Editing a helical minibinder against a Bacillota glycosyltransferase

The target is a glycosyltransferase from Bacillota, or possibly one domain of it. The site is largely helical, with aromatic and aliphatic side chains bordered by charged residues and polar loops.

Target sequence: MIFVTVGTHEQQFNRLLEKIDILKEQGVITEEVIAQIGYSDYQPRTFKYEKLLSFIEMNNYAAEADLIITHGGPASIFLAYSHNKIPVVVPRQKKYDEHIDNHQLIFAKRLANENKIILVEEIDELKSLLSNKDNLHDKYKSKGESNKVAFVERFEKEISSLIKS

Starting binder, 67 residues in three helices: ELEEIFEELFELEKLSDKLSEKVKNVFDDLMIEFLELYEEDPDFDEDELRELVKLMIEVVKKFDFDF

A model of the two together, with the target as the first chain:
């Protein structure tokens, strides 16, 4: 099962939803797909969808999914991590009228540079990526050790500096 | 727990869309560090995760009230 989320922004994200329909019709995607489509007005033909999902529903789908595809909101990424999964992120972009600015794109690029997500900036990349899904799991298995104490101390120091300034 | 953290991150995402570019950049820096920590250690203590999210909320509120 593939779980797809597009967030709840007012702007349409039909670019992703339409591509998934095409890939299902072409047989590139053979798995069941379940999508949270938010306020996007495209109505998928080949897969199940809901406009909004509760946390319980989101969490259950994230746990069941072999792959998570998301617009890349922090909450969606956090959810994927809670199930030990690296999401495929198709960030919303201003040039496609999907967001008021490119912060999601820039944010996603920074995470991708650290190998924390699999970035799909242009939707046509999705076909080749999904044709070779086995390679996606190799990256997830190579996690490094965390330095919790140093991170917490650094994070708190940064916050204190920002609040005091 | 995870539901509470998820809901707060979800609300922060929606709120951040309305912030100035400078505040958005600060928020993005903090959020990236938070997500990188959790990806590397998903067993990280949930109470500490929640406190880190609360600190991010304080940053957003600080810049919102300062101009």
């Amino acid at each position: 099962m593939i779980f797809v989320t597009v967030g709840t922004h007012e702007q349409q994200f039909n670019r992703l939803l339409e591509k998934i329909d095409i890939l299902k019709e072409q047989g590139v995607i053979t798995e069941e797909v379940i999508a949270q489509i938010g306020y996007s007005d495209y109505q998928p033909r080949t897969f199940k969808y809901e406009k909004l999902l509760s946390f319980i529903e989101m969490n259950n789908y994230a746990a069941e999914a072999d792959l998570i595809i998301t617009h890349g909101g922090p909450a969606s990424i956090f959810l994927a991590y809670s199930h030990n999964k690296i999401p495929v992120v198709v960030p919303r972009q201003k040039k496609y009228d999907e967001h008021i600015d490119n912060h999601q794109l820039i944010f996603a690029k920074r995470l991708a540079n650290e190998n924390k997500i699999i970035l799909v900036e242009e939707i046509d990349e999705l076909k080749s990526l999904l044709s070779n899904k086995d390679n996606l799991h190799d990256k997830y298995k190579s996690k490094g050790e965390s330095n919790k104490v140093a991170f917490v101390e650094r994070f708190e120091k940064e916050i204190s500096s920002l609040i005091k300034s | 727990e995870l539901e509470e953290i998820f809901e707060e991150l979800f609300e922060l995402e929606k709120l951040s869309d309305k912030l100035s570019e400078k505040v958005k950049n600060v928020f993005d820096d903090l959020m990236i560090e938070f997500l990188e920590l959790y990806e590397e250690d998903p067993d990280f203590d949930e109470d500490e995760l929640r406190e880190l999210v609360k600190l991010m909320i304080e940053v957003v509120k600080k810049f919102d009230f300062d101009f």

All structures and binding effects here are computed, not measured. Each variant is made from, and compared with, the best design so far, which I call the parent sequence.

The first variant has phenylalanine in place of Leu37 in helix 2, with arginine in place of Glu51 and methionine in place of Leu55 in helix 3. It gives a gain in predicted affinity. Phe37 keeps target Phe151 and adds Lys148, while Met55 keeps target Ile159 and adds Glu156. Glu51 has no lasting partner, but Arg51 forms a salt bridge with target Glu156. Charge pairing and broader packing may both contribute, and this becomes the parent sequence.

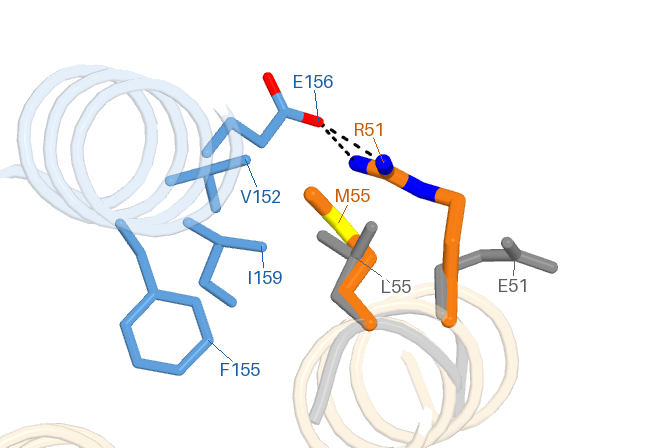
Methionine in place of Leu55 and arginine in place of Glu51 near target Glu156 and Ile159, with old side chains gray, new ones orange and target residues blue. In every panel, a dashed line is a polar contact in that particular model; a bond that most other predictions lack is treated as absent in the text.

Next come tyrosine in place of Met56 in helix 3 and tyrosine in place of Phe63 in the following loop. The predicted effect is strongly unfavorable for binding. In the parent sequence, Met56 rests on target Phe155, and Phe63 grazes target Leu162 and Ser165. The variant cannot be placed reliably, so I can only suspect that a rigid phenol fits poorly where the flexible methionine sits.

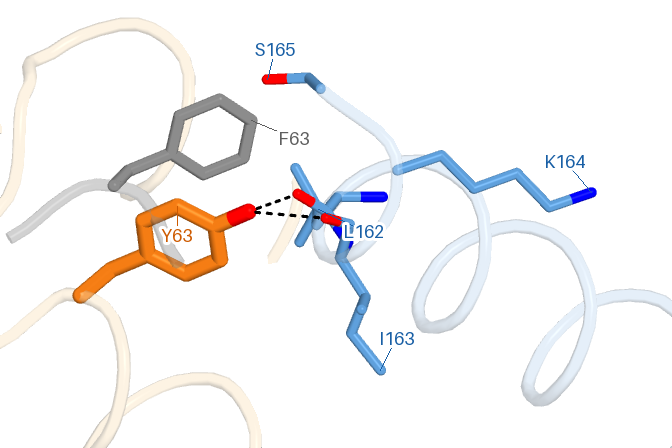
Tyrosine in place of Phe63, with target residues Leu162 through Ser165.

Tyrosine in place of Glu13 in helix 1, with leucine in place of Lys62 in helix 3, is predicted to destabilize the complex severely. Glu13 lies against target Gly73 and Pro74 and hydrogen bonds to Gln104; Lys62 bonds to the backbone of target Ile163. No dependable pose emerges, but a leucine side chain cannot donate that bond, and tyrosine may be too bulky for the glutamate's niche.

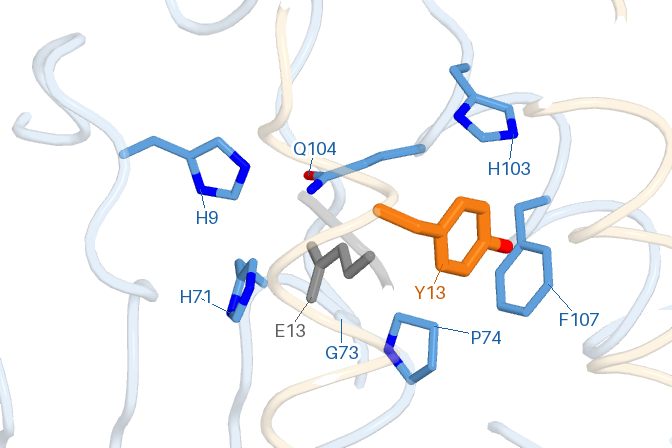
Tyrosine in place of Glu13, laid onto the earlier pose, near target Gly73, Pro74 and Gln104.

For isoleucine in place of Val26 in helix 2 and phenylalanine in place of Leu52 in helix 3, the computed binding is weaker. Both keep their target partners, Leu162 and Phe155 respectively. Nearby, binder Met55 gains contact with Phe155 while binder Glu33 loses it. The extra bulk may disturb the packing, though the contacts do not clearly explain the loss.

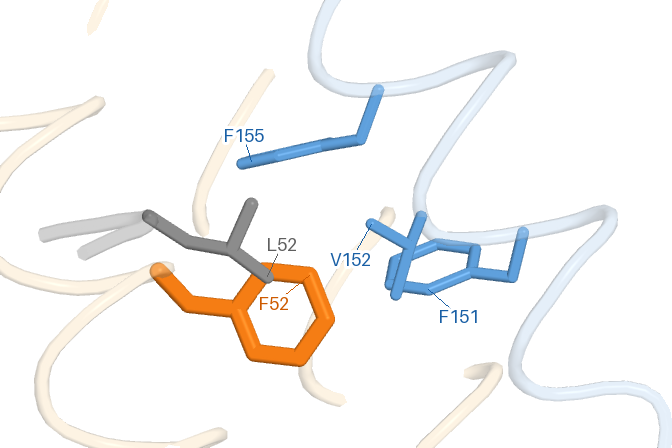
Phenylalanine in place of Leu52, beside target Phe151, Val152 and Phe155.

Within helix 2, methionine in place of Leu35 and glutamate in place of Tyr38 sharply decrease the predicted affinity. Leu35 sits among target Pro74, Ile77, Phe78, Tyr81 and Phe107; methionine keeps Ile77 and Tyr81 but trades the others for Leu111 and Lys116. Glu38 retains target Phe78 and gives up Tyr81 and Ser82. Probably a well-fitted hydrophobic cluster loosens, with a charge now pressed against it.

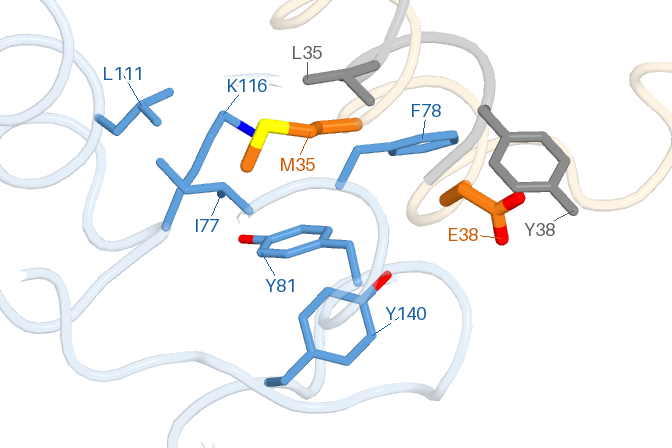
Methionine in place of Leu35 and glutamate in place of Tyr38, the old binder laid onto the new pose, near target Ile77, Phe78 and Tyr81.

The variant with serine in place of Asp29 in helix 2 and methionine in place of Val59 in helix 3 shows a predicted affinity gain. Ser29 holds target Arg110 by a hydrogen bond instead of a salt bridge. Where valine touches target Ile159, the longer methionine reaches Leu162 and Ile163, and binder Glu58 also settles on Ile163. Better coverage of this hydrophobic helix end is a plausible cause, though neither edit is isolated. Both are carried forward.

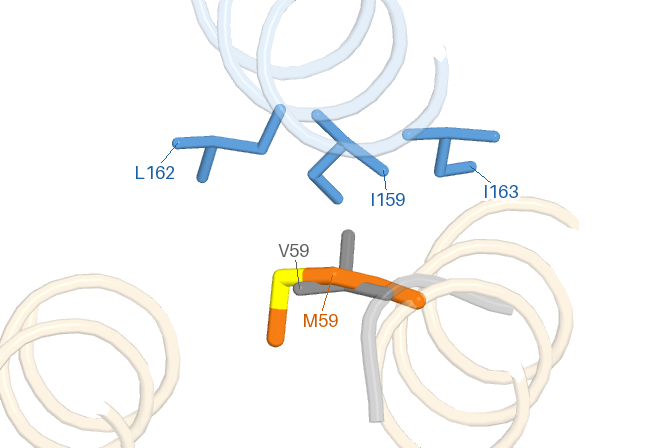
Methionine in place of Val59, with target Ile159, Leu162 and Ile163.

Glutamine in place of Glu33 in helix 2, with alanine in place of Met56, is very unfavorable for predicted binding. Gln33 swaps a like-charge approach to target Glu158 for a hydrogen bond, but forfeits the salt bridge to Arg154. Ala56 hardly reaches target Phe155, and at the far end binder Leu2 loses target Phe55, Phe78 and Ser82. Lost packing and charge pairing seem to outweigh any relief of repulsion.

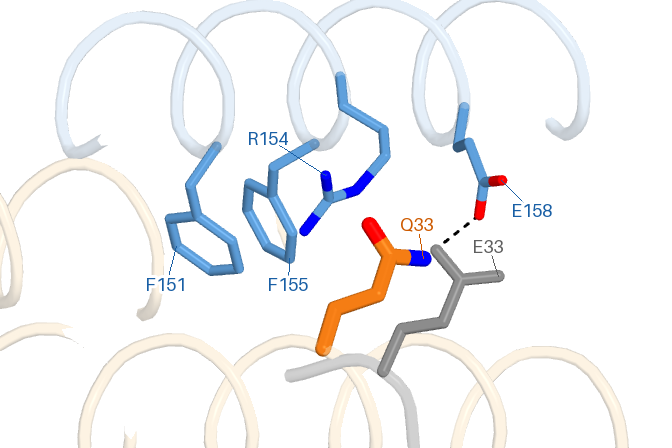
Glutamine in place of Glu33, near target Arg154, Phe155 and Glu158.

Alanine in place of Met31 in helix 2 and tyrosine in place of Met59 greatly destabilize the modelled complex. Met31 spans target Pro74 and Phe107, and Met59 covers target Leu162 and Ile163. The variant's placement is uncertain; alanine may leave a cavity, or tyrosine may crowd the helix end.

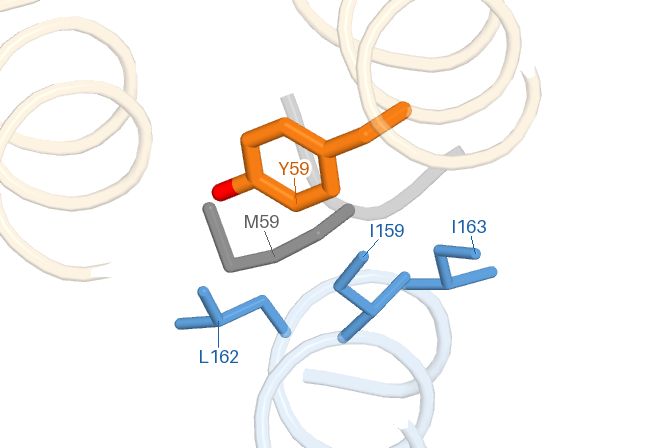
Tyrosine in place of Met59, with target Ile159, Leu162 and Ile163.

With tryptophan in place of Phe34 and histidine in place of Glu39, both in helix 2, computed binding is essentially unaltered. Trp34 keeps target Phe155 and adds Phe78. His39 still lies on target Tyr81 and Ile86, exchanges the Lys116 salt bridge for a hydrogen bond, and adds a backbone hydrogen bond with target Ser142. Gains and losses may cancel, and the parent sequence stays.

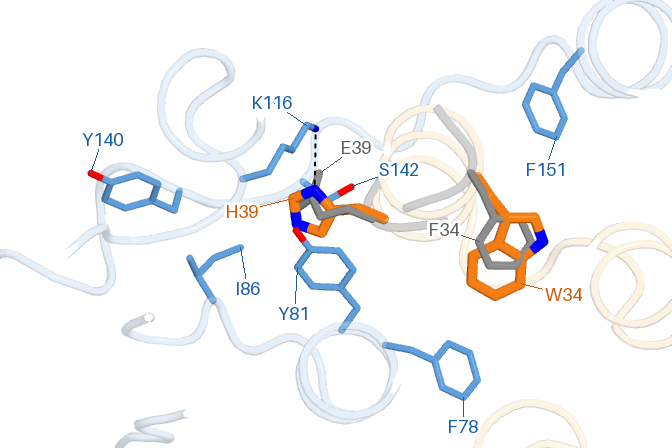
Histidine in place of Glu39 and tryptophan in place of Phe34, near target Phe78, Tyr81, Lys116 and Ser142.

Glycine in place of Glu13, tyrosine in place of Glu36 and phenylalanine in place of Glu39 greatly decrease the expected affinity. Glu36, in helix 2, sits close to the like charge of target Glu114, so replacing it could help. But Phe39 cannot form the salt bridge to target Lys116, and glycine removes the side chain lying on target Gly73 and Pro74 and may loosen helix 1. Without a trustworthy pose, these remain guesses.

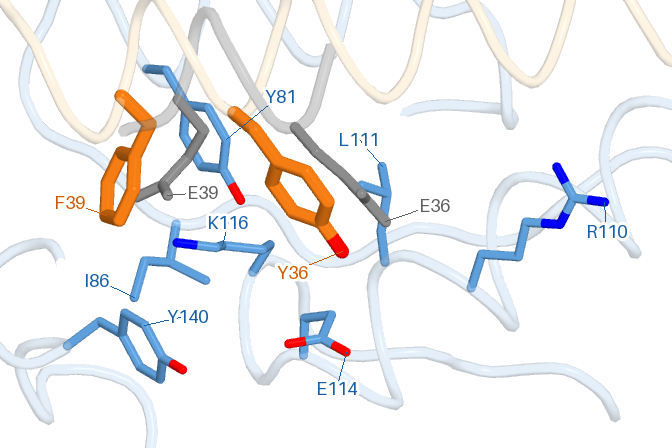
Phenylalanine in place of Glu39 and tyrosine in place of Glu36, near target Tyr81, Glu114 and Lys116.

Threonine in place of Lys14 in helix 1, with phenylalanine in place of Met56, gives a large loss of predicted affinity. No clear binding mode results. Lys14 has no persistent target partner, so suspicion falls on the new ring facing target Phe155, although threonine also suits helices poorly. Tyrosine, alanine and phenylalanine at binder position 56 all accompany large losses, suggesting that methionine's size and flexibility matter.

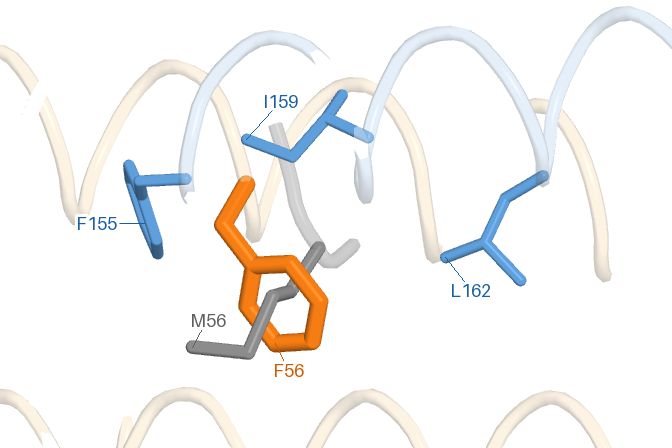
Phenylalanine in place of Met56, with target Phe155, Ile159 and Leu162.

Arginine in place of Leu30 and glutamate in place of Phe37, both in helix 2, are predicted to be highly unfavorable for binding. Leu30 nestles against target Phe155, Glu158 and Ile159, and Phe37 against target Lys148 and Phe151. Each new charge has an opposite charge nearby, yet the variant finds no convincing pose. Burying charges against those aromatic rings probably costs more than pairing could return.

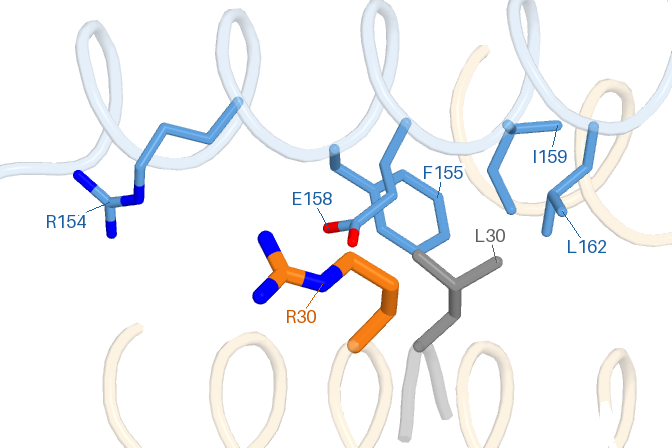
Arginine in place of Leu30, near target Phe155, Glu158 and Ile159.

Phenylalanine in place of Ile5 and serine in place of Asp17 in helix 1, with valine in place of Ile32 in helix 2, strongly destabilize the predicted complex. Phe5 still meets target Phe78, Ser17 stays peripheral, and Val32 keeps target Phe107, Arg110 and Leu111. Target Phe78 and Ser82 do pass from binder Leu2 to binder Phe6, hinting that helix 1 shifts, but the contacts do not account for so large a loss.

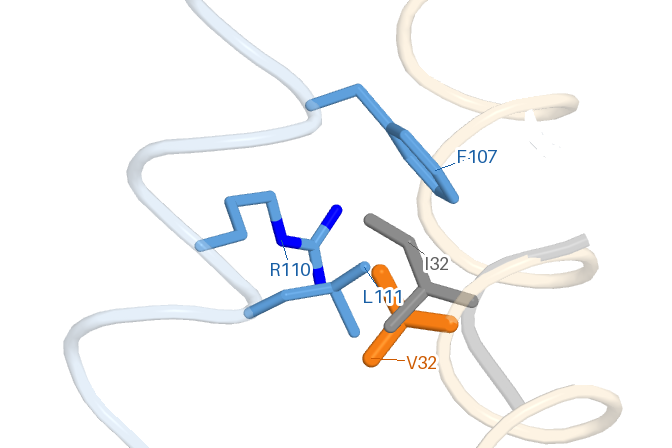
Valine in place of Ile32, with target Phe107, Arg110 and Leu111.

For lysine in place of Leu9 in helix 1 and glutamine in place of Tyr38, computed binding is far weaker. Leu9 covers target Ala75 and Phe78, and Tyr38 covers target Phe78, Tyr81 and Ser82. The new arrangement is unresolved, but as with glutamate at binder position 38, the likely problem is replacing the hydrophobic cover of target Phe78 with polar groups.

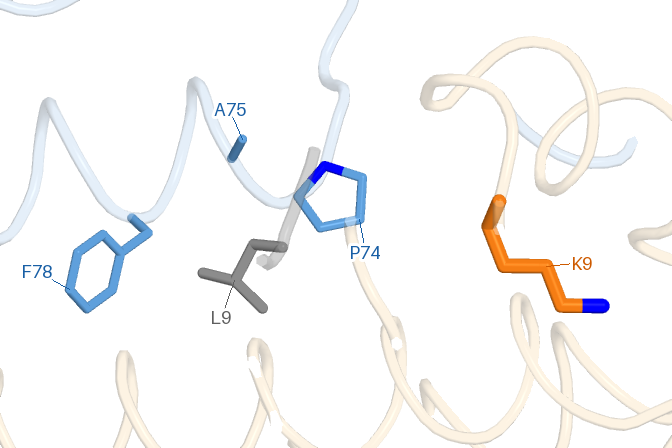
Lysine in place of Leu9, laid onto the earlier pose, near target Pro74, Ala75 and Phe78.

Serine in place of Ile5 and leucine in place of Phe44, in the loop after helix 2, markedly decrease predicted affinity. Ile5 leans on target Phe78, and Phe44 on target Lys148 and Val152. Both edits remove nonpolar surface, which may be the cause, though there is no reliable pose to inspect.

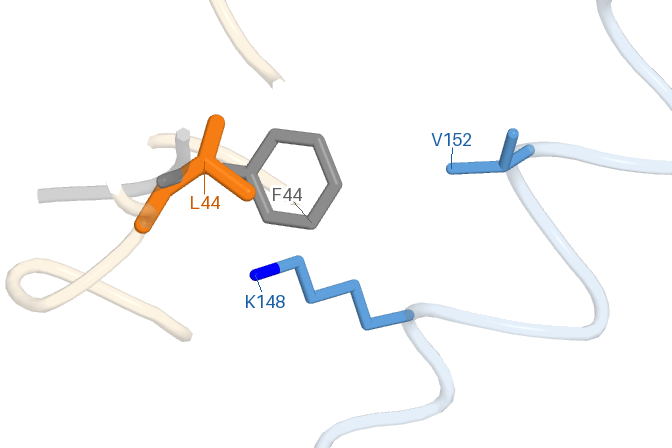
Leucine in place of Phe44, beside target Lys148 and Val152.

Tyrosine in place of Phe6 and glutamate in place of Asp17, both in helix 1, leave predicted affinity near parity. Tyr6 keeps the ring against target Phe55, Ala75 and Leu79, and the longer Glu17 turns a glancing contact with target His9 into a hydrogen bond. That bond may be worth little at the rim, where water competes. Neither edit is kept.

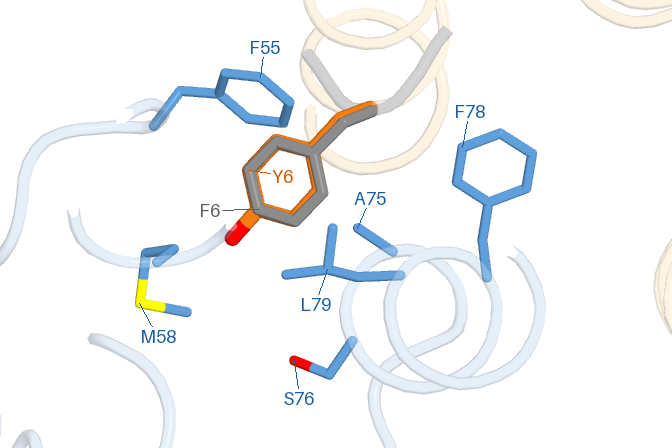
Tyrosine in place of Phe6, near target Phe55, Ala75 and Leu79.

Lysine in place of Leu2 in helix 1 and asparagine in place of Asp41, just past helix 2, are favorable for predicted binding. Lys2 preserves leucine's packing against target Phe55, Phe78 and Ser82 while hydrogen bonding to Asn59, Ser82 and His83. Its long aliphatic stem and polar tip seem suited to this edge of the hydrophobic patch. Asn41 still touches target Lys148, trading their salt bridge for a hydrogen bond to target Ser146. Either edit may contribute, and both are kept.

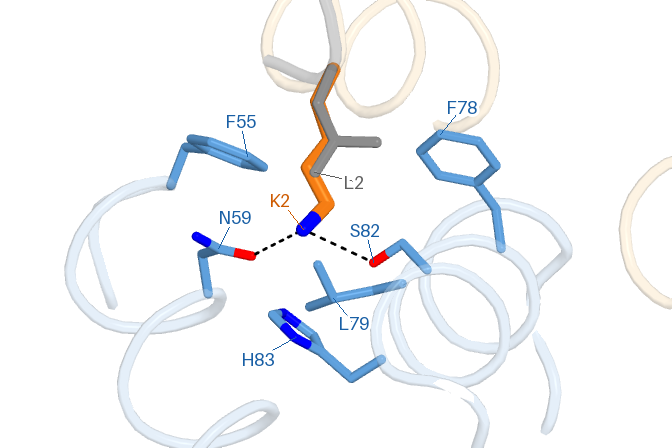
Lysine in place of Leu2, near target Phe55, Asn59, Phe78, Ser82 and His83.

That variant is the best overall, with predicted binding far better than the start. It carries Lys2, Ser29, Phe37, Asn41, Arg51, Met55 and Met59.

Final sequence: EKEEIFEELFELEKLSDKLSEKVKNVFDSLMIEFLEFYEENPDFDEDELRRLVKMMIEMVKKFDFDF

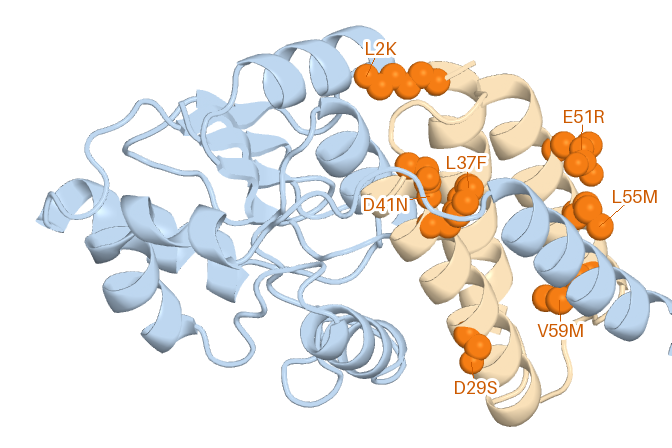
The final complex, target pale blue and binder pale orange, with side chains that differ from the start as orange spheres.

The predictions favor a binder that covers two hydrophobic surfaces, although with edits always made in groups, each position's role is an inference. Around target Pro74, Phe78 and Phe107, they favor nonpolar side chains at binder positions 5, 9, 31, 32 and 35, tyrosine at 38, and phenylalanine or tyrosine at 6. Along the target helix from Phe151 to Ile163, they favor binder leucines at 30 and 52, aromatic rings at 34, 37 and 44, and flexible methionines at 55, 56 and 59.

At the rim, they favor polar groups with a partner in reach: binder Lys2 by target Asn59, Ser82 and His83, Glu13 by target Gln104, Ser29 by target Arg110, Glu33 by target Arg154, Asn41 by target Ser146 and Arg51 by target Glu156. A hydrogen bond can apparently stand in for the salt bridge at binder positions 29, 39 and 41. The predictions argue against putting charged or small polar residues in the middle of either hydrophobic surface, trimming the packed methionines to alanine, and introducing aromatic rings at binder positions 5, 13, 52, 56 or 59.